# Changing a minibinder against a TerB family tellurite resistance protein

The target was a TerB family tellurite resistance protein from Electrothrix, possibly a single domain of it.

Target sequence: MTESKELSRKEAVERLKRFGITGEKVYLIDLILLIEMIWADGQAQPGELKVLENYLEKHVDRVNKRAGCLVLQLQDARDFVKPYINQRPNPDSIKSLRELVKPISFSSESGVTEKLKNELLHVVIDVGASSVTEYPYDLDERFNTEEKQCLFNIMGALS

Starting binder sequence: MSFKEELIEAVRNGGDIEEVLKKYAKSDSFLFDFYKAVFDMTKEEIKKVLKALVKLAKEVKEYDPKAYDQVKKAIDILGIGYKSN

Backbone model:
């Protein structure tokens, strides 16, 4: 099956305008993947929201460090996620946003980019498995069916 | 030889799957490389990989938190393919 051309970062940023995501909010697009996992089974659970909240500061710090100046405050990230955690986003909208993450945040194929993608994937999995992570080798399922499909879709979009 | 090639060879030719997984378990790109490696495996091949991951998780749990975390997450990734069939 022929895959469509990957979007350039510029094209992806232009498409974000359709969702009202412009300016410094573009740096917050990675958080959409956490939001998608939070809603994967139809409910935003307190444990998932806590994983997201703990990540917001780390993400903001990383963005500012890479920019060399303060482009984001933590409140900007909180304001960005709040409408998405208060009400489940439209599924078609979240799907479209997912496809924009790689071209915007991970367009370079460097070792730094691969490490950052891996770190984001770790947090996505932590959101999905937020209740229990320390079971023995027995395969206690940490993900329900909807979360498994969500993880598959996210990994495909970032690959 | 890449992680994907080593893993596939071990699975299909009776090699030491756990040793291949252990070699790469602390890599910064482990989870995406693992995903790519198992994407085209059969149910039977995935079961062999899962058994090796469980054994590796028990081995590293006490002394390598990064490897343990990544191995657990590889198990989560395999659950998608294993249970969907």
């Amino acid at each position: 099956m022929t895959e469509s051309k990957e979007l350039s970062r510029k094209e992806a940023v232009e498409r974000l305008k359709r969702f009202g995501i412009t300016g410094e909010k573009v740096y917050l697009i990675d958080l959409i993947l956490l939001i998608e996992m939070i809603w994967a089974d139809g409910q935003a659970q307190p444990g998932e929201l806590k994983v997201l909240e703990n990540y917001l500061e780390k993400h903001v710090d990383r963005v500012n460090k890479r920019a060399g100046c303060l482009v984001l405050q933590l409140q900007d990230a909180r304001d960005f996620v709040k409408p998405y955690i208060n009400q489940r986003p439209n599924p078609d909208s979240i799907k479209s946003l997912r496809e924009l993450v790689k071209p915007i945040s991970f367009s370079s194929e460097s070792g730094v980019t691969e490490k950052l993608k891996n770190e984001l994937l770790h947090v996505v999995i932590d959101v999905g498995a937020s209740s229990v992570t320390e079971y023995p080798y027995d395969l206690d399922e940490r993900f329900n069916t909807e979360e498994k499909q969500c993880l598959f879709n996210i990994m495909g979009a970032l690959s | 030889m890449s992680f994907k090639e080593e893993l596939i060879e071990a699975v299909r030719n009776g090699g030491d799957i756990e040793e291949v997984l252990k070699k790469y378990a602390k890599s910064d790109s482990f989870l995406f490389d693992f995903y790519k490696a198992v994407f085209d495996m059969t149910k039977e091949e995935i079961k062999k990989v899962l058994k090796a991951l469980v054994k590796l998780a028990k081995e590293v749990k006490e002394y390598d938190p990064k490897a343990y975390d990544q191995v657990k997450k590889a198990i989560d990734i395999l659950g998608i393919g294993y249970k969907s069939n």

All structures and outcomes here were predicted computationally and have not been tested experimentally.

## Phe39 to Leu, Gln70 to Ile, Gly79 to His

In the binder's helix 3, Phe39 had no steady target contact. In helix 5, Gln70 hydrogen-bonded to target Asn118 and His122, and Gly79 grazed target Lys148. Following these three changes, the complex showed greatly improved predicted binding, and the variant became the working design.

Leu39 stayed off the target, Ile70 only brushed His122, and His79 packed against target Asp140. Binder Ile77 also gained target Ile125. The added packing may have helped, but no single change could be credited.

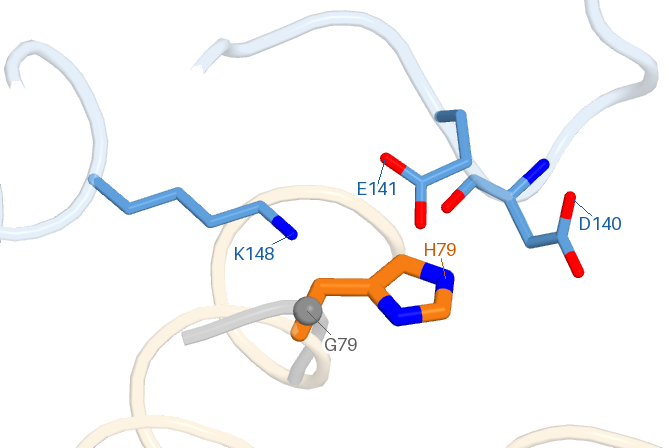
Gly79 to His near target Asp140, Glu141 and Lys148, with the old side chain gray, the new one orange and target residues blue. These views use one predicted model apiece and draw its polar contacts as dashes; the discussion ignores those that don't recur across predictions.

## Tyr68 to Ile

Binder Tyr68, in helix 5, lightly touched target Leu139. The change to Ile was expected to weaken the complex and was dropped.

Ile68 made no steady contact, and binder Ile77 lost target Ile125. The aromatic ring may have helped seat the helix.

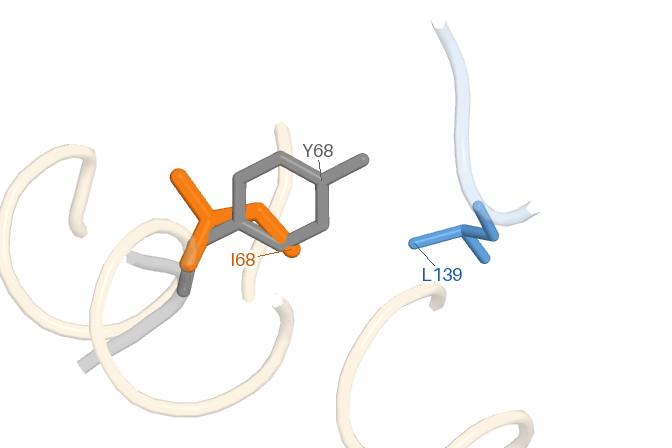
Tyr68 to Ile near target Leu139.

## Ile80 to Thr

Binder Ile80, in helix 5, packed against target Lys148, Leu151 and Phe152. Thr was likely an improvement in predicted binding and joined the working design.

Thr80 kept those neighbors and added target Met155, perhaps because its smaller side chain let the helix settle closer.

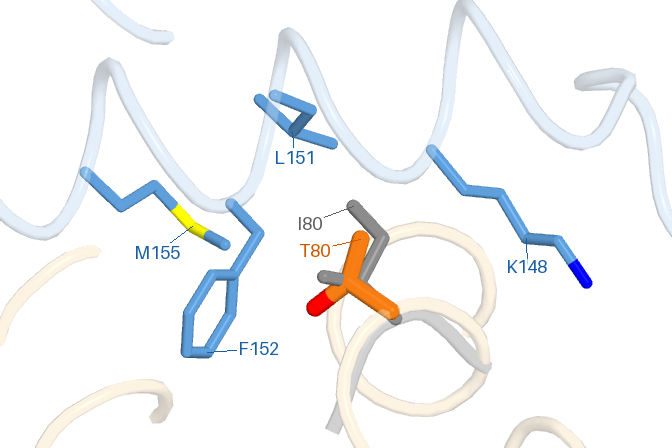
Ile80 to Thr among target Lys148, Leu151, Phe152 and Met155.

## Asp28 to Gln, Lys73 to His, Lys83 to Gln

Among the binder's loop residues, Asp28 contacted target Lys115 and Asn118, and Lys83 grazed target Lys148. Lys73, in helix 5, packed against target Ile125, hydrogen-bonded to His122 and formed a salt bridge with Asp126. Following these changes, predicted binding was severely impaired, and they were discarded.

Gln28 kept the old contacts and Gln83 packed against Lys148, while binder Thr80 lost target Met155. His73 traded the salt bridge for a hydrogen bond and lost its bond to the His122 backbone, plausibly contributing to the decline.

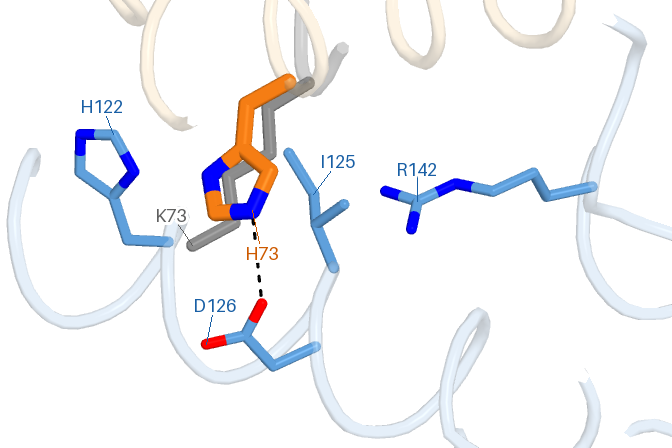
Lys73 to His near target His122, Ile125, Asp126 and Arg142.

## Phe30 to Leu, Lys73 to Met, Asp76 to Asn

Binder Phe30, in helix 3, brushed target Asn118. In helix 5, Lys73 and Asp76 formed salt bridges with target Asp126 and Arg142, respectively. The changes were expected to weaken the complex greatly and were not kept.

The variant could not be placed reliably on the target. Removing both charges may have been responsible.

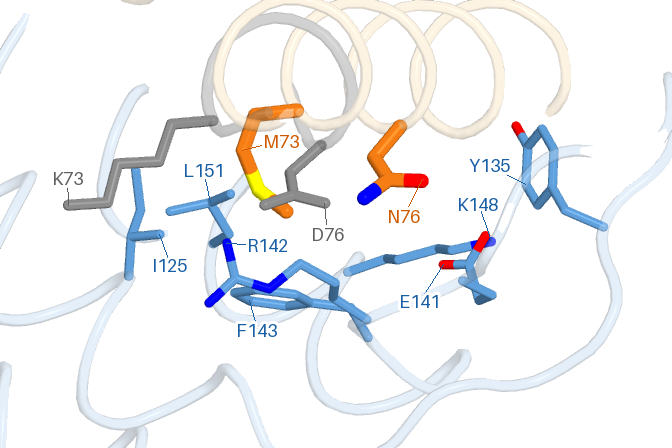
Lys73 to Met and Asp76 to Asn near target Ile125, Arg142 and Phe143.

## Lys72 to Leu

Binder Lys72, in helix 5, sat near the similarly charged target Arg142. Leu was likely a wash for predicted binding, so Lys stayed.

Leu72 packed against target Tyr135 and Arg142. The contacts did not explain why exchanging repulsion for packing brought no gain.

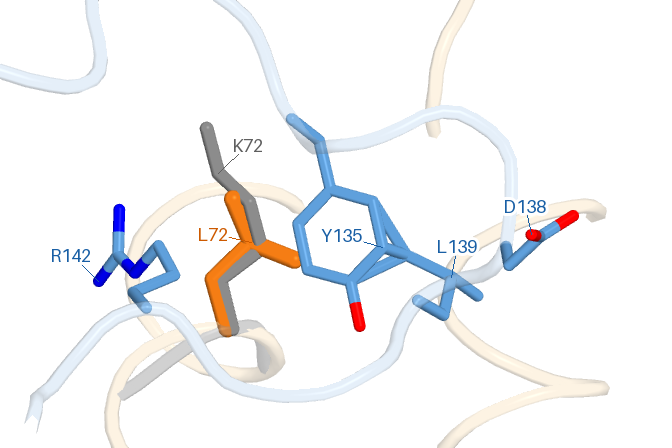
Lys72 to Leu near target Tyr135 and Arg142.

## Leu31 to Val, Tyr35 to Thr, Lys72 to Glu

In binder helix 3, Leu31 packed against target Leu121 and His122, and Tyr35 against target Met155. Lys72 still faced target Arg142. Following these changes, modelled binding fell sharply, and the working design stood.

No dependable binding arrangement emerged. Shrinking two packing side chains may have outweighed any attraction between Glu72 and Arg142.

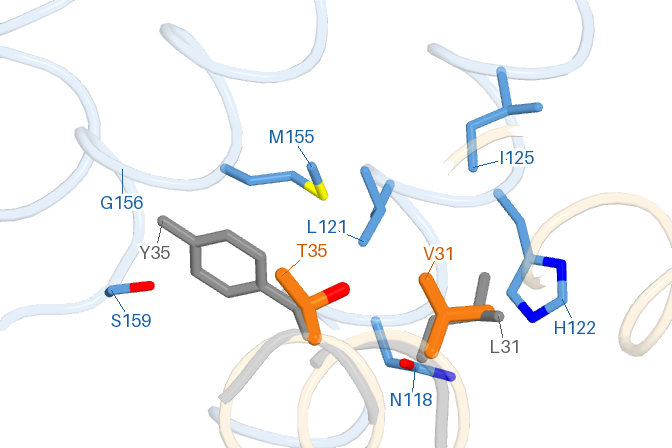
Leu31 to Val and Tyr35 to Thr, overlaid on the earlier design's pose, near target Leu121, His122 and Met155.

## Val54 to Lys

Binder Val54, in helix 4, grazed target Leu139. Lys was expected to leave the complex essentially unchanged and was not adopted at this step.

Lys54 formed a salt bridge with target Asp140. Such pairs often add little when water competes for both charges.

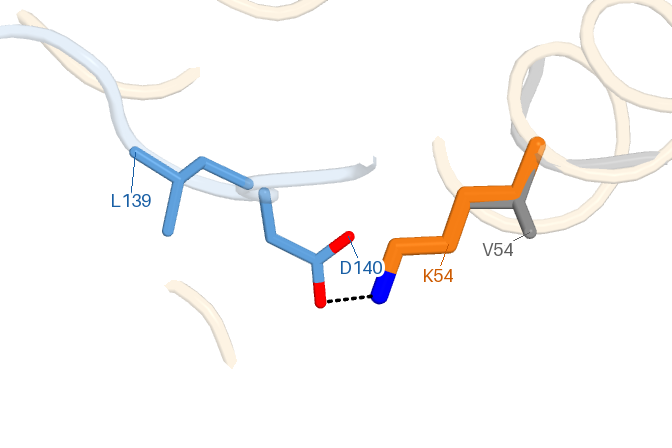
Val54 to Lys near target Leu139 and Asp140.

## Ser29 to Thr, Val54 to Lys, Gly81 to Leu

Binder Ser29, in a loop, brushed target Glu114 and Asn118, and Val54 grazed target Leu139. Gly81, in helix 5, had no steady contact. The combination was likely an improvement in predicted binding and became the working design.

Thr29 packed against Glu114, Lys54 against Leu139 and Leu81 against target Phe152, which binder Thr80 no longer touched. Binder Asp28 gained a salt bridge with target Lys115, while binder Leu31 lost target Leu121. Since Lys54 alone had been neutral, the added packing at 29 or 81 probably mattered.

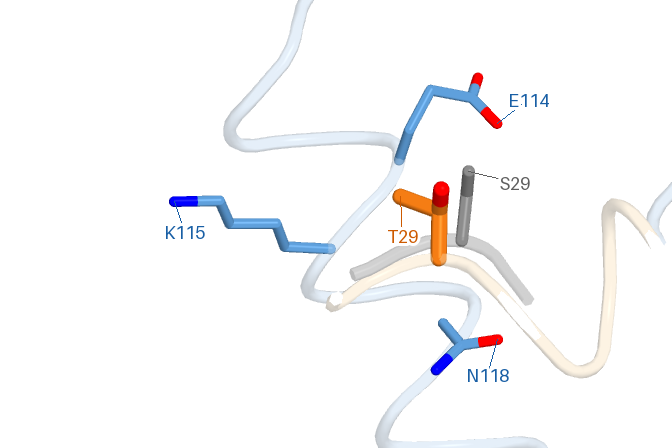
Ser29 to Thr near target Glu114, Lys115 and Asn118.

## Asp28 to Trp, Leu31 to Thr, Tyr35 to Asn

Binder Asp28 paired with target Lys115, while Leu31 and Tyr35 packed against target His122 and Met155, respectively. Following these changes, predicted binding was far poorer, and they were dropped.

The binder's placement became uncertain. Losing a salt bridge and making two packing positions small and polar could each have contributed.

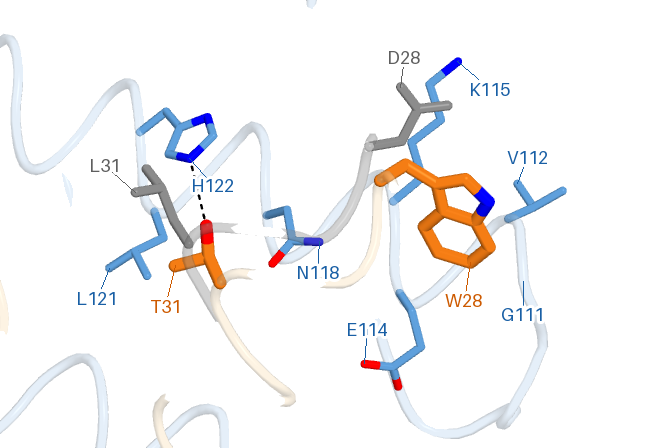
Asp28 to Trp and Leu31 to Thr near target Lys115, Asn118 and His122.

## Leu31 to Gln, Lys58 to Val, Thr80 to Met

Binder Leu31 lay against target His122, and Thr80 against target Lys148, Leu151 and Met155. Lys58, in helix 4, had no steady contact. These changes were expected to weaken the complex considerably and were set aside.

No reliable complex was modelled. Gln31 may have been too polar, or Met80 too long.

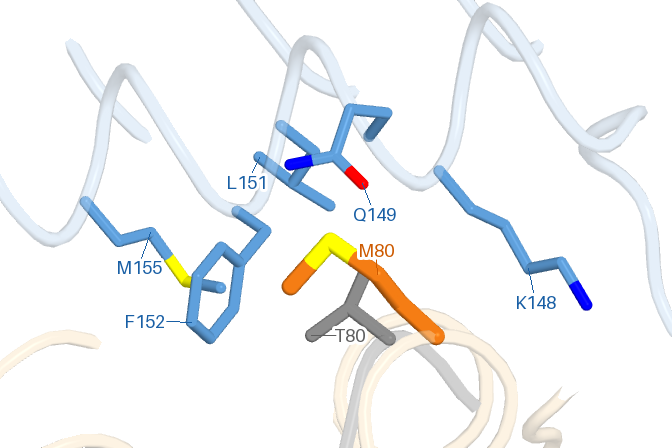
Thr80 to Met, overlaid on the earlier design's pose, near target Lys148, Leu151, Phe152 and Met155.

## Phe30 to Leu, Tyr35 to Leu, Asp76 to Asn

Binder Phe30 grazed target Asn118, and Tyr35 rested on target Met155. Asp76 paired with target Arg142 and packed against Ile125 and Phe143. The set was likely a major setback for predicted binding and was not retained.

The variant found no convincing position. Phe30 to Leu and Asp76 to Asn had now been in two unfavorable sets, but always together, so their effects remained inseparable.

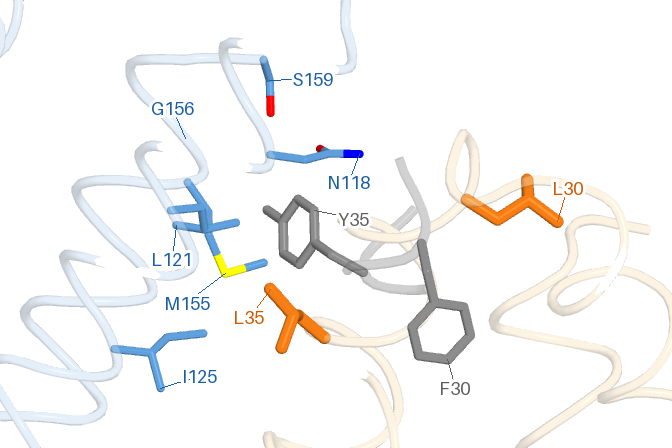
Tyr35 to Leu and Phe30 to Leu near target Asn118, Leu121 and Met155.

## Asp69 to Asn

Binder Asp69, in helix 5, lay near the likewise negative target Asp126. Following the change to Asn, predicted binding was about the same, so Asp remained.

Asn69 made no steady contact, suggesting that the repulsion had cost little.

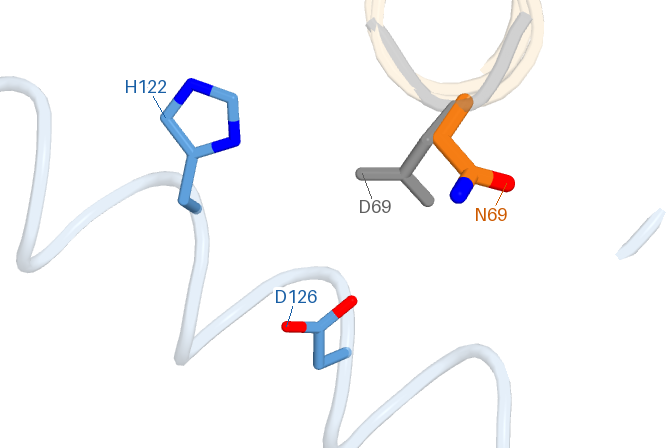
Asp69 to Asn near target His122 and Asp126.

## Leu31 to His

Binder Leu31 packed against target His122 and had a backbone hydrogen bond with Asn118. His was expected to weaken the complex drastically and was rejected.

This change alone left the binder without a trustworthy placement. Together with the sets containing Val, Thr and Gln, it suggested that the site needed leucine's nonpolar character and reach.

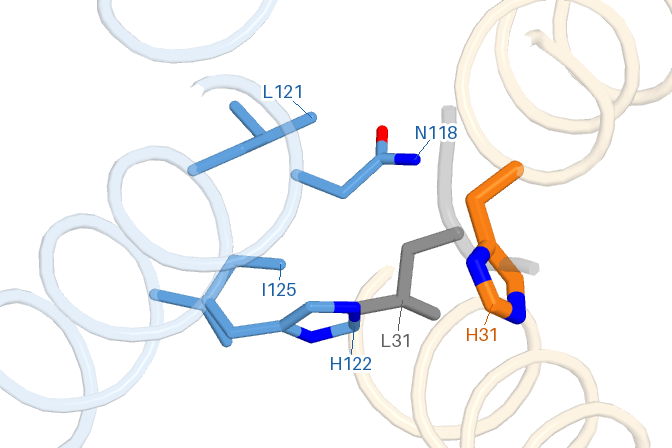
Leu31 to His near target Asn118, Leu121, His122 and Ile125.

## Thr29 to Ser, Tyr35 to Leu, His79 to Gly

Binder Thr29, Tyr35 and His79 packed against target Glu114, Met155 and Glu141, respectively. The changes were likely a large setback for predicted binding and were discarded.

The modelled arrangement was again unreliable. Every set replacing Tyr35 had fared this way, hinting that its ring mattered, although it was never changed alone.

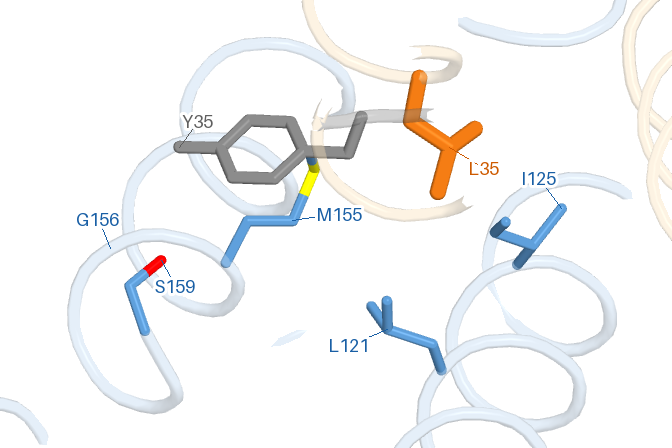
Tyr35 to Leu near target Leu121, Ile125 and Met155.

## Asp28 to Phe, Phe32 to Leu, Leu81 to Met

Binder Asp28 paired with target Lys115. Phe32, in helix 3, packed against target Lys117, Leu121, Leu158 and Ser159, and Leu81 against target Phe152. Following these changes, predicted binding was heavily impaired, and the working design stood.

The binder shifted: Phe28 now met target Leu139, Asp140, Phe143 and Lys148, while Leu32 met Phe143 and Met81 met Met155. Losing the charge at 28 or the ring at 32 may have released the original anchoring.

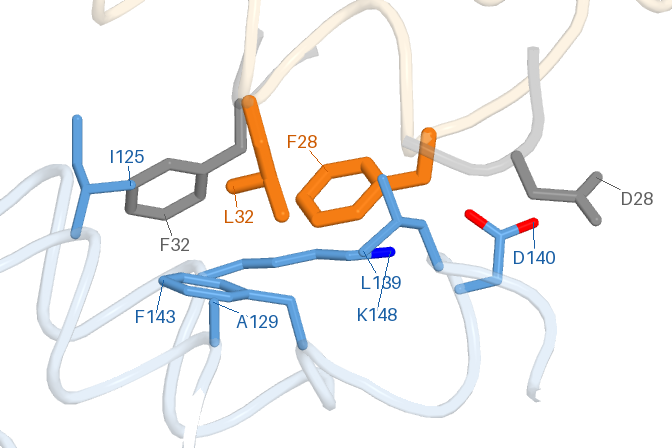
Phe32 to Leu and Asp28 to Phe, with the old binder overlaid on the new pose, near target Leu139, Asp140, Phe143 and Lys148.

## His79 to Tyr

Binder His79, in helix 5, packed against target Glu141. Tyr was expected to leave the complex much as it was, so His stayed.

Tyr79 touched both Asp140 and Glu141 of the target, and binder Lys83 gained a salt bridge with Glu141. This loop apparently accepted either ring without rewarding the extra contacts.

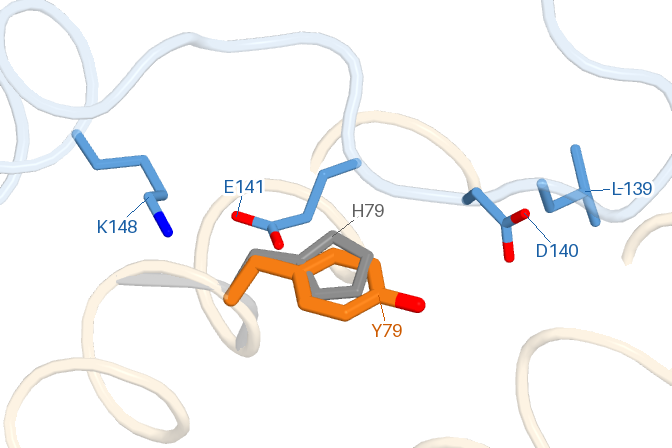
His79 to Tyr near target Leu139, Asp140, Glu141 and Lys148.

## The final design

The best design carried Ser29 to Thr, Phe39 to Leu, Val54 to Lys, Gln70 to Ile, Gly79 to His, Ile80 to Thr and Gly81 to Leu. It was predicted to bind far better than the start, with a confidently modelled interface.

Final binder sequence: MSFKEELIEAVRNGGDIEEVLKKYAKSDTFLFDFYKAVLDMTKEEIKKVLKALKKLAKEVKEYDPKAYDIVKKAIDILHTLYKSN

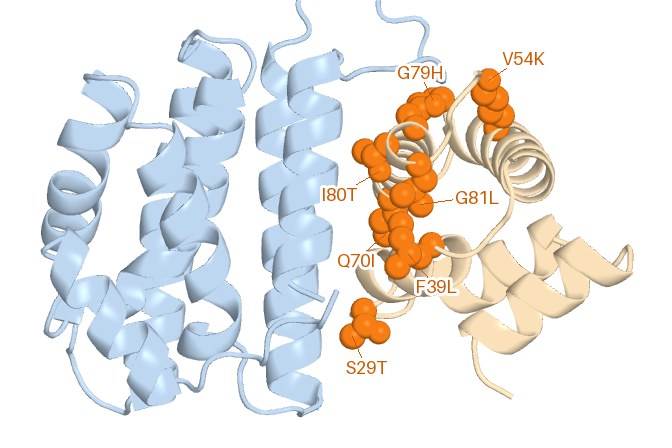
The final complex, with the target pale blue, the binder pale orange and side chains differing from the start as orange spheres.

## What the predictions favored

The predictions favored nonpolar and aromatic packing from binder helices 3 and 5. Single changes supported Leu31 against target His122, Tyr68 near target Leu139, and a small Thr80 among target Lys148, Leu151 and Met155. Combined changes suggested keeping rings at 32 and 35, against target Leu121, Leu158 and Met155, and possibly Leu81 against target Phe152.

They also appeared to favor complementary charges: binder Asp28 with target Lys115, binder Lys73 with target Asp126, and binder Asp76 with target Arg142. Binder position 79 accepted His or Tyr, while relieving repulsion at 69 or 72, or adding a salt bridge at 54, brought no predicted gain alone.

The changes to avoid, on these predictions, were His at 31, Ile at 68 and, less certainly, other replacements of Leu31, loss of the rings at 32 and 35, and neutralizing Asp28, Lys73 or Asp76.